Biochemist: The target is a DUF2590 family protein from Maridesulfovibrio: MYFDILISENDITLDAGGNPEKVTDLACIAQDLLHMIRDTGLLVELVANRDKRVTAENLIKIIIEVEDDERIVPGTCQIVEVTGQPGTFNLTAIAYDFGELGFSIEV

The starting nanobody is: QLQLVESGGGLVQAGGSMRLSCAASRNVIIGYFGWHRQAPGKQRELVAYISDLGIYYADSVKGRFTISRDNTKNTVYLQMNSLKVEDTAVYYCAAVREGIPRLYWGQGTQVTVSS

Structural biologist: Every structure and outcome here is a prediction, not a measurement.

Biochemist: Numbering each chain sequentially, the first round mutates the binder with Pro101→Val/Arg102→His. Should I worry about binding?

Structural biologist: No, predicted binding is about the same, so the parent sequence stays. In CDR3, Val101 trades proline's packing against target Ile79 for a backbone hydrogen bond with it, and meets target Leu59 and Ile63. His102 keeps the bond to target Gly75's backbone and adds contact with Gln78, all without clear benefit.

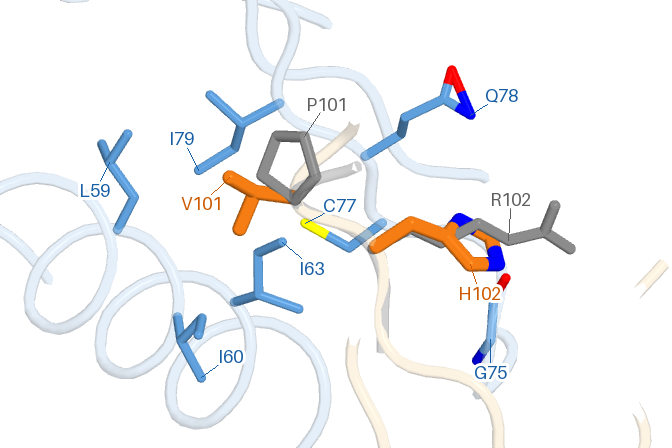
Pro101→Val/Arg102→His, with old side chains gray, new ones orange, and target residues including Leu59, Gln78 and Ile79 blue. The close-ups each come from a single predicted structure, whose polar contacts are dashed; the text counts only contacts that most of the models share.

Biochemist: How does Pro101→Ile fare against the parent sequence?

Structural biologist: It is predicted to fare better and is carried forward. Unlike proline, isoleucine has a backbone NH to donate. It bonds to target Ile79's backbone and nestles against Leu59, Ile60 and Ile63, perhaps filling this hydrophobic patch better than valine.

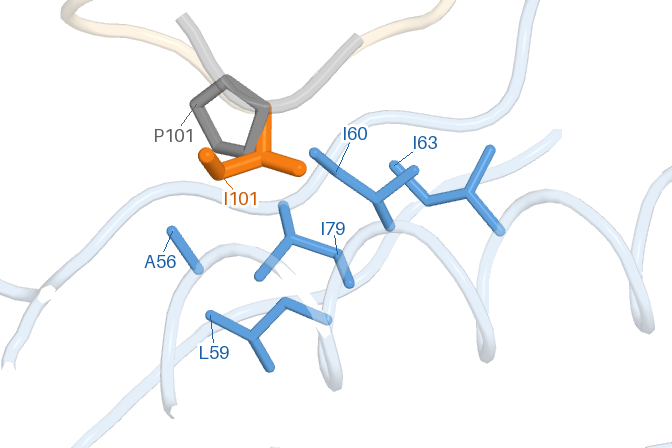
Pro101→Ile beside target Leu59, Ile60, Ile63 and Ile79.

Biochemist: Would Leu53→Lys be worth keeping?

Structural biologist: No, predicted binding declines sharply, with no reliable bound arrangement. In CDR2, Leu53 lies against Arg53, Val54 and Glu57 on a target helix. Lysine probably fits that surface poorly and brings positive charge near the arginine.

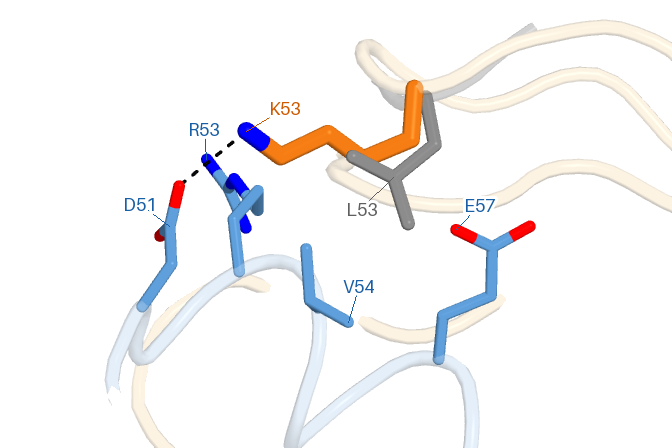
Leu53→Lys with target Asp51, Arg53, Val54 and Glu57.

Biochemist: Should I worry about Ser51→Gly?

Structural biologist: Yes, binding is predicted to worsen. The CDR2 serine hydrogen-bonds to target Glu57, whereas glycine has no hydroxyl and makes no lasting contact. Binder Tyr49 also stops packing against that glutamate, and both losses may contribute.

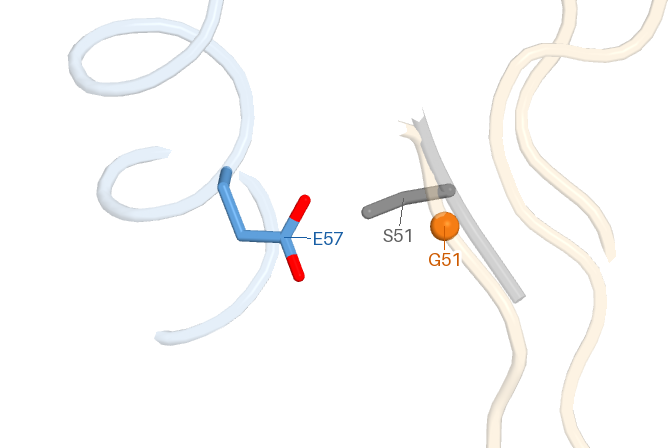
Ser51→Gly beside target Glu57.

Biochemist: How does Ile101→Leu/Arg102→Lys compare?

Structural biologist: It fares better in the predictions and becomes the parent sequence. Leu101 keeps the backbone bond and target Leu59 and Ile60, while shifting its packing from target Ile63 to Ile79. Lys102 only grazes the surface, giving up arginine's bond to target Gly75 and packing against Gln78. Neither mutation can take sole credit.

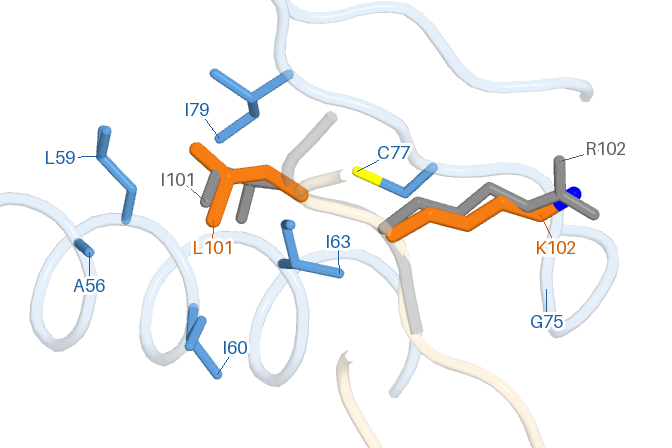
Ile101→Leu/Arg102→Lys near target Leu59, Ile60, Gly75 and Ile79.

Biochemist: Is Tyr32→Arg/Leu103→Gly worth adopting?

Structural biologist: No, predicted binding falls steeply, and the binder's placement becomes uncertain. Tyr32 in CDR1 covers target Ile60 and Ile64, while Leu103 in CDR3 rests on target Ile63. Adding charge and removing a side chain could each spoil this nonpolar packing.

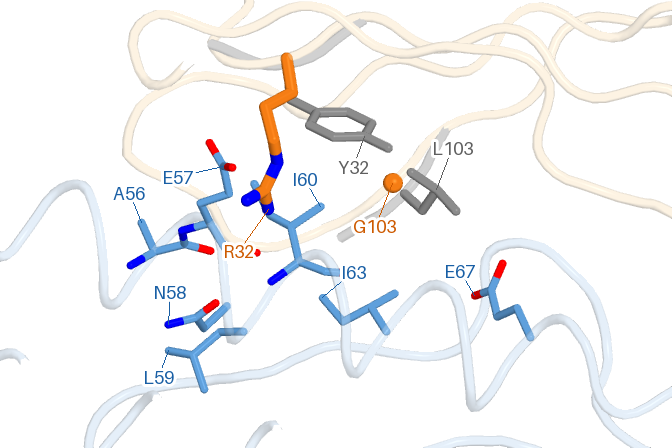
Tyr32→Arg/Leu103→Gly overlaid on the parent's pose, near target Glu57, Ile60 and Ile63.

Biochemist: Might Ile100→Ser/Lys102→Gln hurt binding?

Structural biologist: Yes, binding is expected to be far worse, with no dependable pose. Ile100 only brushes target Gln78, and Lys102 skims target Ile63, Gly75, Cys77 and Gln78. Such light contacts don't explain the drop.

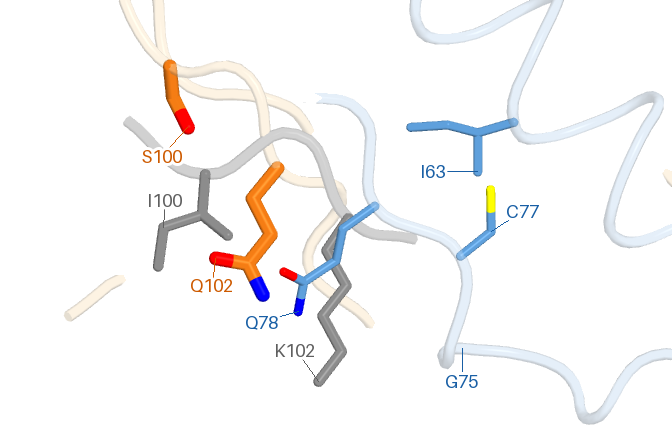
Ile100→Ser/Lys102→Gln with target Ile63, Gly75, Cys77 and Gln78.

Biochemist: How does Tyr32→Asn/Leu53→Asn fare?

Structural biologist: Far worse, by prediction, and no convincing complex emerges. Small polar amides probably cannot replace the ring over target Ile60 and Ile64 and the leucine against target Val54.

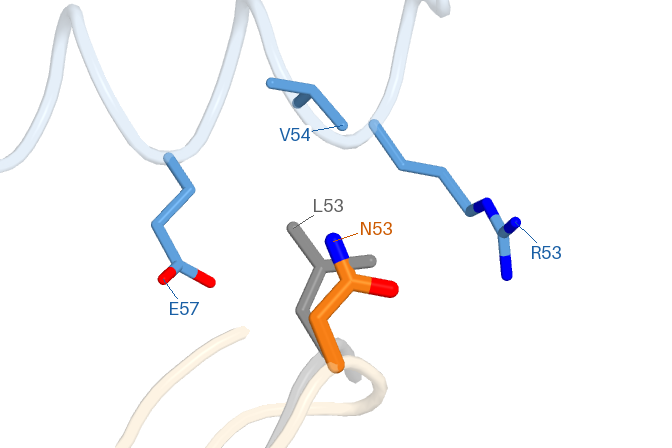
Leu53→Asn overlaid on the parent's pose, with target Arg53, Val54 and Glu57.

Biochemist: Would Tyr32→His/Leu103→Asp be worth keeping?

Structural biologist: No, modelled binding declines greatly, leaving the pose uncertain. Histidine offers target Ile60 and Ile64 a smaller, more polar ring, and aspartate brings charge toward target Ile63. Either could be costly on so greasy a surface.

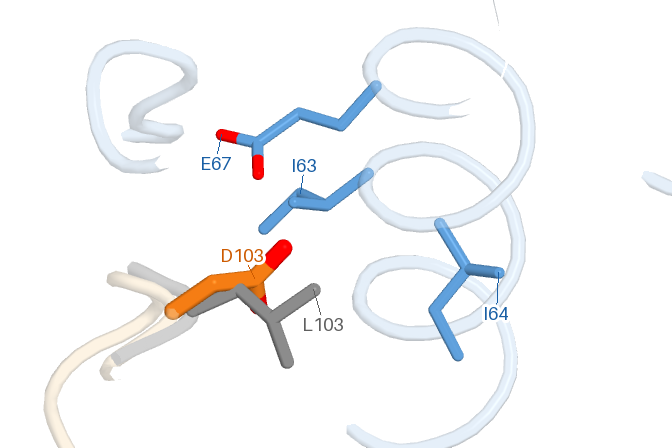
Leu103→Asp overlaid on the parent's pose, with target Ile63, Ile64 and Glu67.

Biochemist: Should Gly31→Ile/Ile100→Glu concern me?

Structural biologist: No, it is predicted to enhance binding, and both mutations are carried forward. In CDR1, Ile31 brushes target Ile60, where glycine has no steady contact. Glu100 grazes target Gln78 as isoleucine does, and binder Leu101 loses its packing against target Ile60. These contacts leave the gain unexplained.

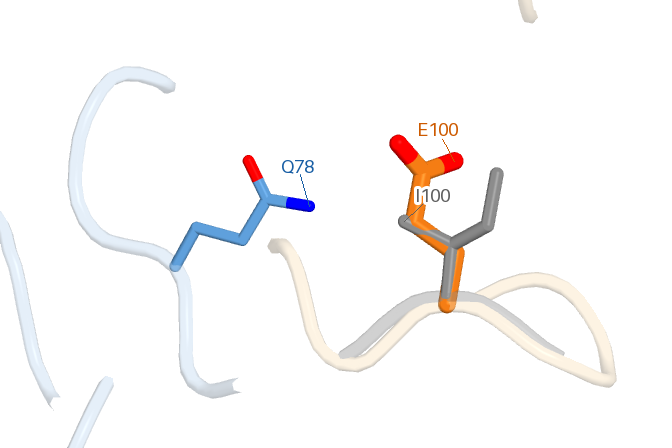
Ile100→Glu beside target Gln78.

Biochemist: How does Tyr49→Trp/Ser51→Lys compare with the parent sequence?

Structural biologist: It is predicted to fare far worse. Both original CDR2 residues hydrogen-bond to target Glu57. Lys51 lies against it and forms a salt bridge, but Trp49 makes no stable contact, and binder Leu53 loses target Val54. The charge pair apparently cannot compensate.

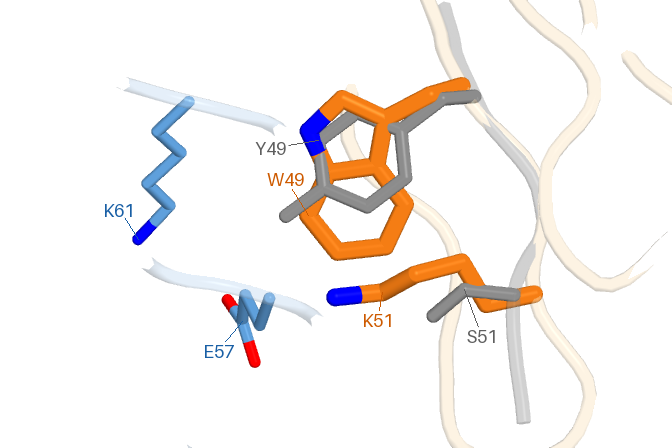
Tyr49→Trp/Ser51→Lys with target Glu57 and Lys61.

Biochemist: Is Tyr32→Gln/Leu101→Trp worth adopting?

Structural biologist: No, computed binding drops sharply, without a trustworthy pose. Glutamine removes the aromatic cover from target Ile60 and Ile64, and tryptophan may be too bulky for leucine's place against target Leu59 and Ile79.

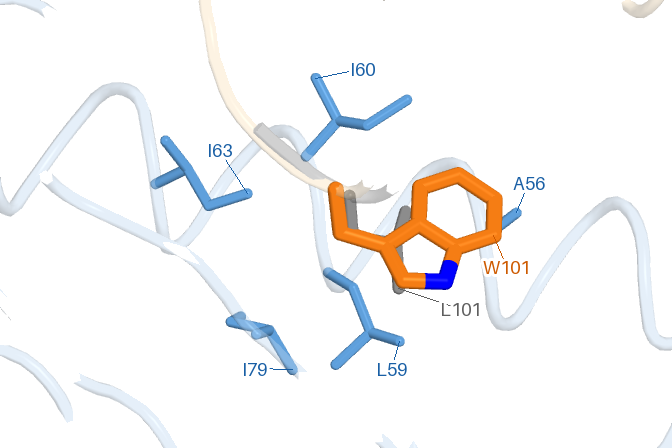
Leu101→Trp among target Ala56, Leu59, Ile60, Ile63 and Ile79.

Biochemist: Should I worry about Tyr32→Asp/Leu53→Trp?

Structural biologist: Yes, binding is predicted to worsen greatly, and the binder cannot be placed reliably. Aspartate would put charge where tyrosine meets the target's isoleucines, while tryptophan may crowd leucine's site by target Val54.

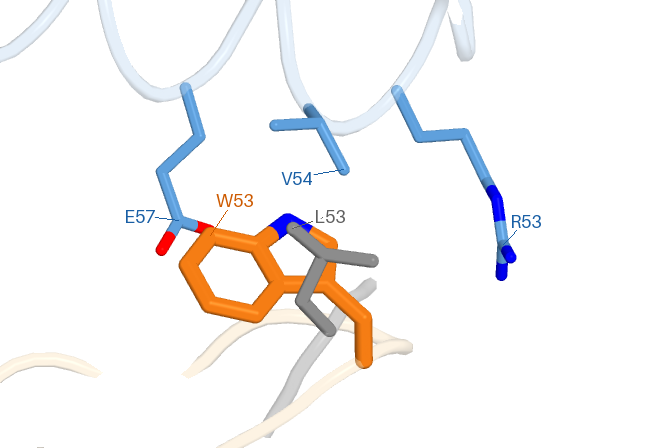
Leu53→Trp overlaid on the parent's pose, with target Arg53, Val54 and Glu57.

Biochemist: How does Tyr32→Leu/Glu100→Arg fare?

Structural biologist: Far worse in the predictions, with no settled pose. Leucine is hydrophobic, so target Ile60 and Ile64 may need tyrosine's shape as well. However, the charge reversal near target Gln78 could also be responsible.

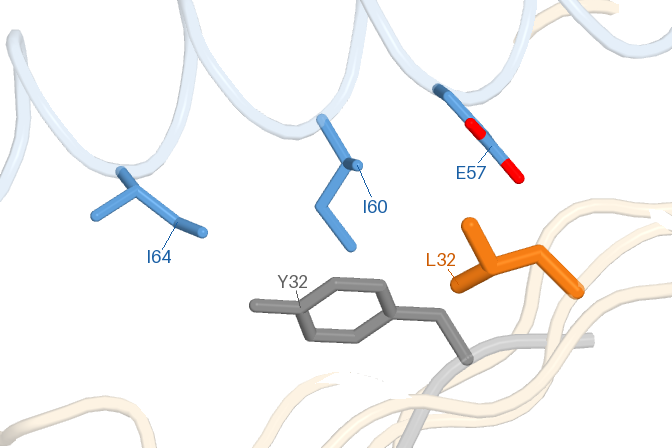
Tyr32→Leu near target Glu57, Ile60 and Ile64.

Biochemist: Would Tyr49→Glu/Val96→Leu be worth keeping?

Structural biologist: No, expected binding declines steeply, and the pose is unclear. Glutamate may repel target Glu57, tyrosine's hydrogen-bond partner. In CDR3, leucine may overfill the space where Val96 meets target Ile60.

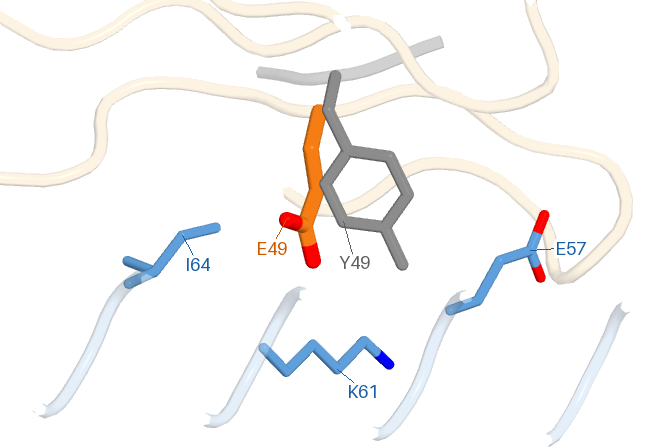
Tyr49→Glu with target Glu57, Lys61 and Ile64.

Biochemist: Might Phe33→Met/Lys102→Arg hurt binding?

Structural biologist: No, it seems to leave predicted binding alone, and the parent sequence stays. Neither residue at CDR1 position 33 steadily touches the target. Arg102 settles against target Gln78, binder Ile31 and Leu101 against target Ile60, and binder Leu103 against target Ile64, without evident gain.

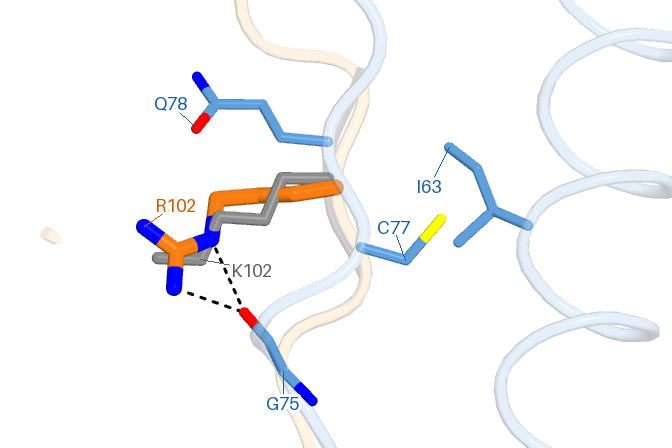
Lys102→Arg near target Ile63, Gly75, Cys77 and Gln78.

Biochemist: How does Leu53→Asn/Leu103→Tyr compare?

Structural biologist: It is predicted to fare far worse. Tyr103 presses on target Ile63 and Ile64, which leucine now only skims. Asn53 bonds to target Arg53's backbone but keeps only Glu57 of leucine's packing partners, and binder Tyr49 stops packing against that glutamate. The CDR2 losses plausibly dominate, though the mutations aren't separated.

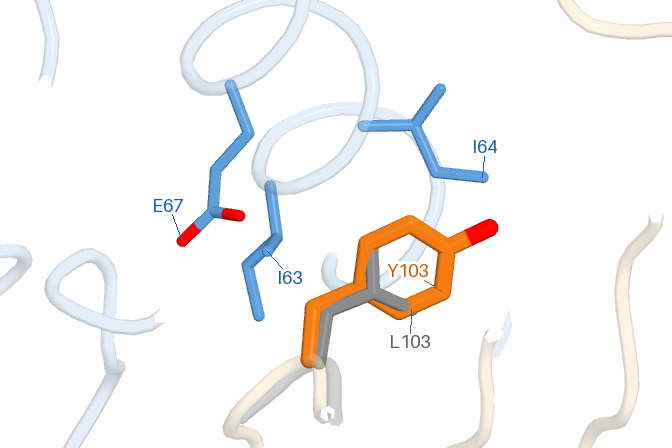
Leu103→Tyr beside target Ile63, Ile64 and Glu67.

Biochemist: Is Lys102→Arg alone worth adopting?

Structural biologist: Not especially; predicted binding barely changes, so lysine stays. Arginine replaces glancing contacts with a bond to target Gly75's backbone and packing against Gln78, while binder Leu101 and Leu103 gain target Ile60 and Ile64, respectively. The tie suggests that Leu101 drives the earlier Ile101→Leu/Arg102→Lys gain.

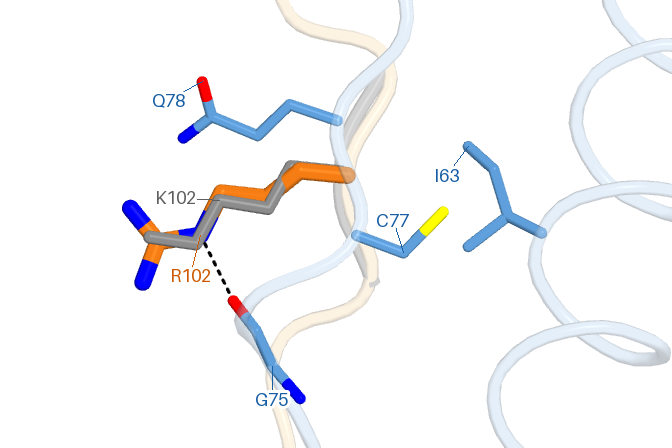
Lys102→Arg with target Gly75, Cys77 and Gln78.

Biochemist: Should Tyr49→Asn/Val96→Tyr concern me?

Structural biologist: Yes, binding is predicted to be far worse, with no credible pose. Asparagine may be too short to keep tyrosine's bond to target Glu57, and a large ring replacing valine may collide with target Ile60.

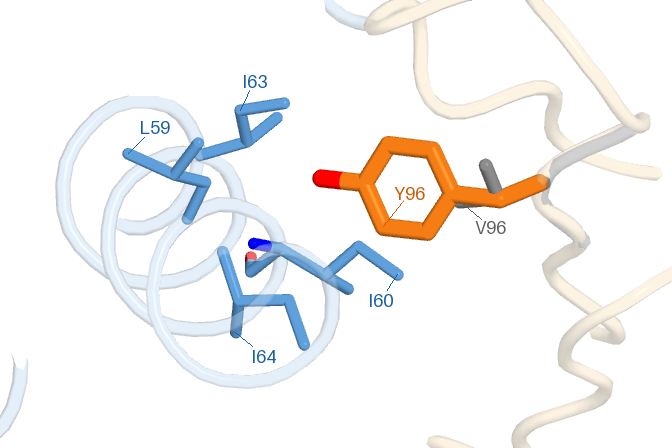
Val96→Tyr overlaid on the parent's pose, with target Leu59, Ile60, Ile63 and Ile64.

Biochemist: Which design is best overall?

Structural biologist: The one carrying Gly31→Ile/Ile100→Glu/Pro101→Leu/Arg102→Lys, which has a confidently modelled interface and is predicted to bind far better than the start: QLQLVESGGGLVQAGGSMRLSCAASRNVIIIYFGWHRQAPGKQRELVAYISDLGIYYADSVKGRFTISRDNTKNTVYLQMNSLKVEDTAVYYCAAVREGELKLYWGQGTQVTVSS

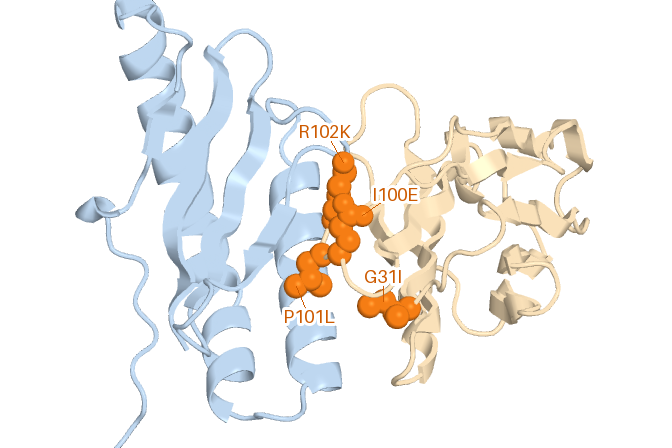
The final complex, with the target pale blue, the binder pale orange, and side chains differing from the start as orange spheres.

Biochemist: What does this target want from a binder?

Structural biologist: The predictions favor nonpolar cover for its helical surface: binder Tyr32 over target Ile60 and Ile64, binder Val96 against target Ile60, and binder Leu53 against target Arg53, Val54 and Glu57. At binder position 101 they favor an aliphatic residue, apparently leucine most, that meets target Leu59 and Ile79 and pairs backbones with the strand at Ile79.

They also favor the hydroxyls of binder Tyr49 and Ser51 as partners for target Glu57. In the binder's framework, His36 rests on target Ile64, and Trp105 bonds to target Glu67 and lies against target Pro74, although no round varies either.

They disfavor lysine at binder position 53 and glycine at 51. Every variant replacing Tyr32, Tyr49, Val96 or Leu103 also fares far worse, though always with a second mutation, so individual blame is uncertain. Position 102 accepts lysine or arginine about equally, so extra contacts alone need not improve predicted binding.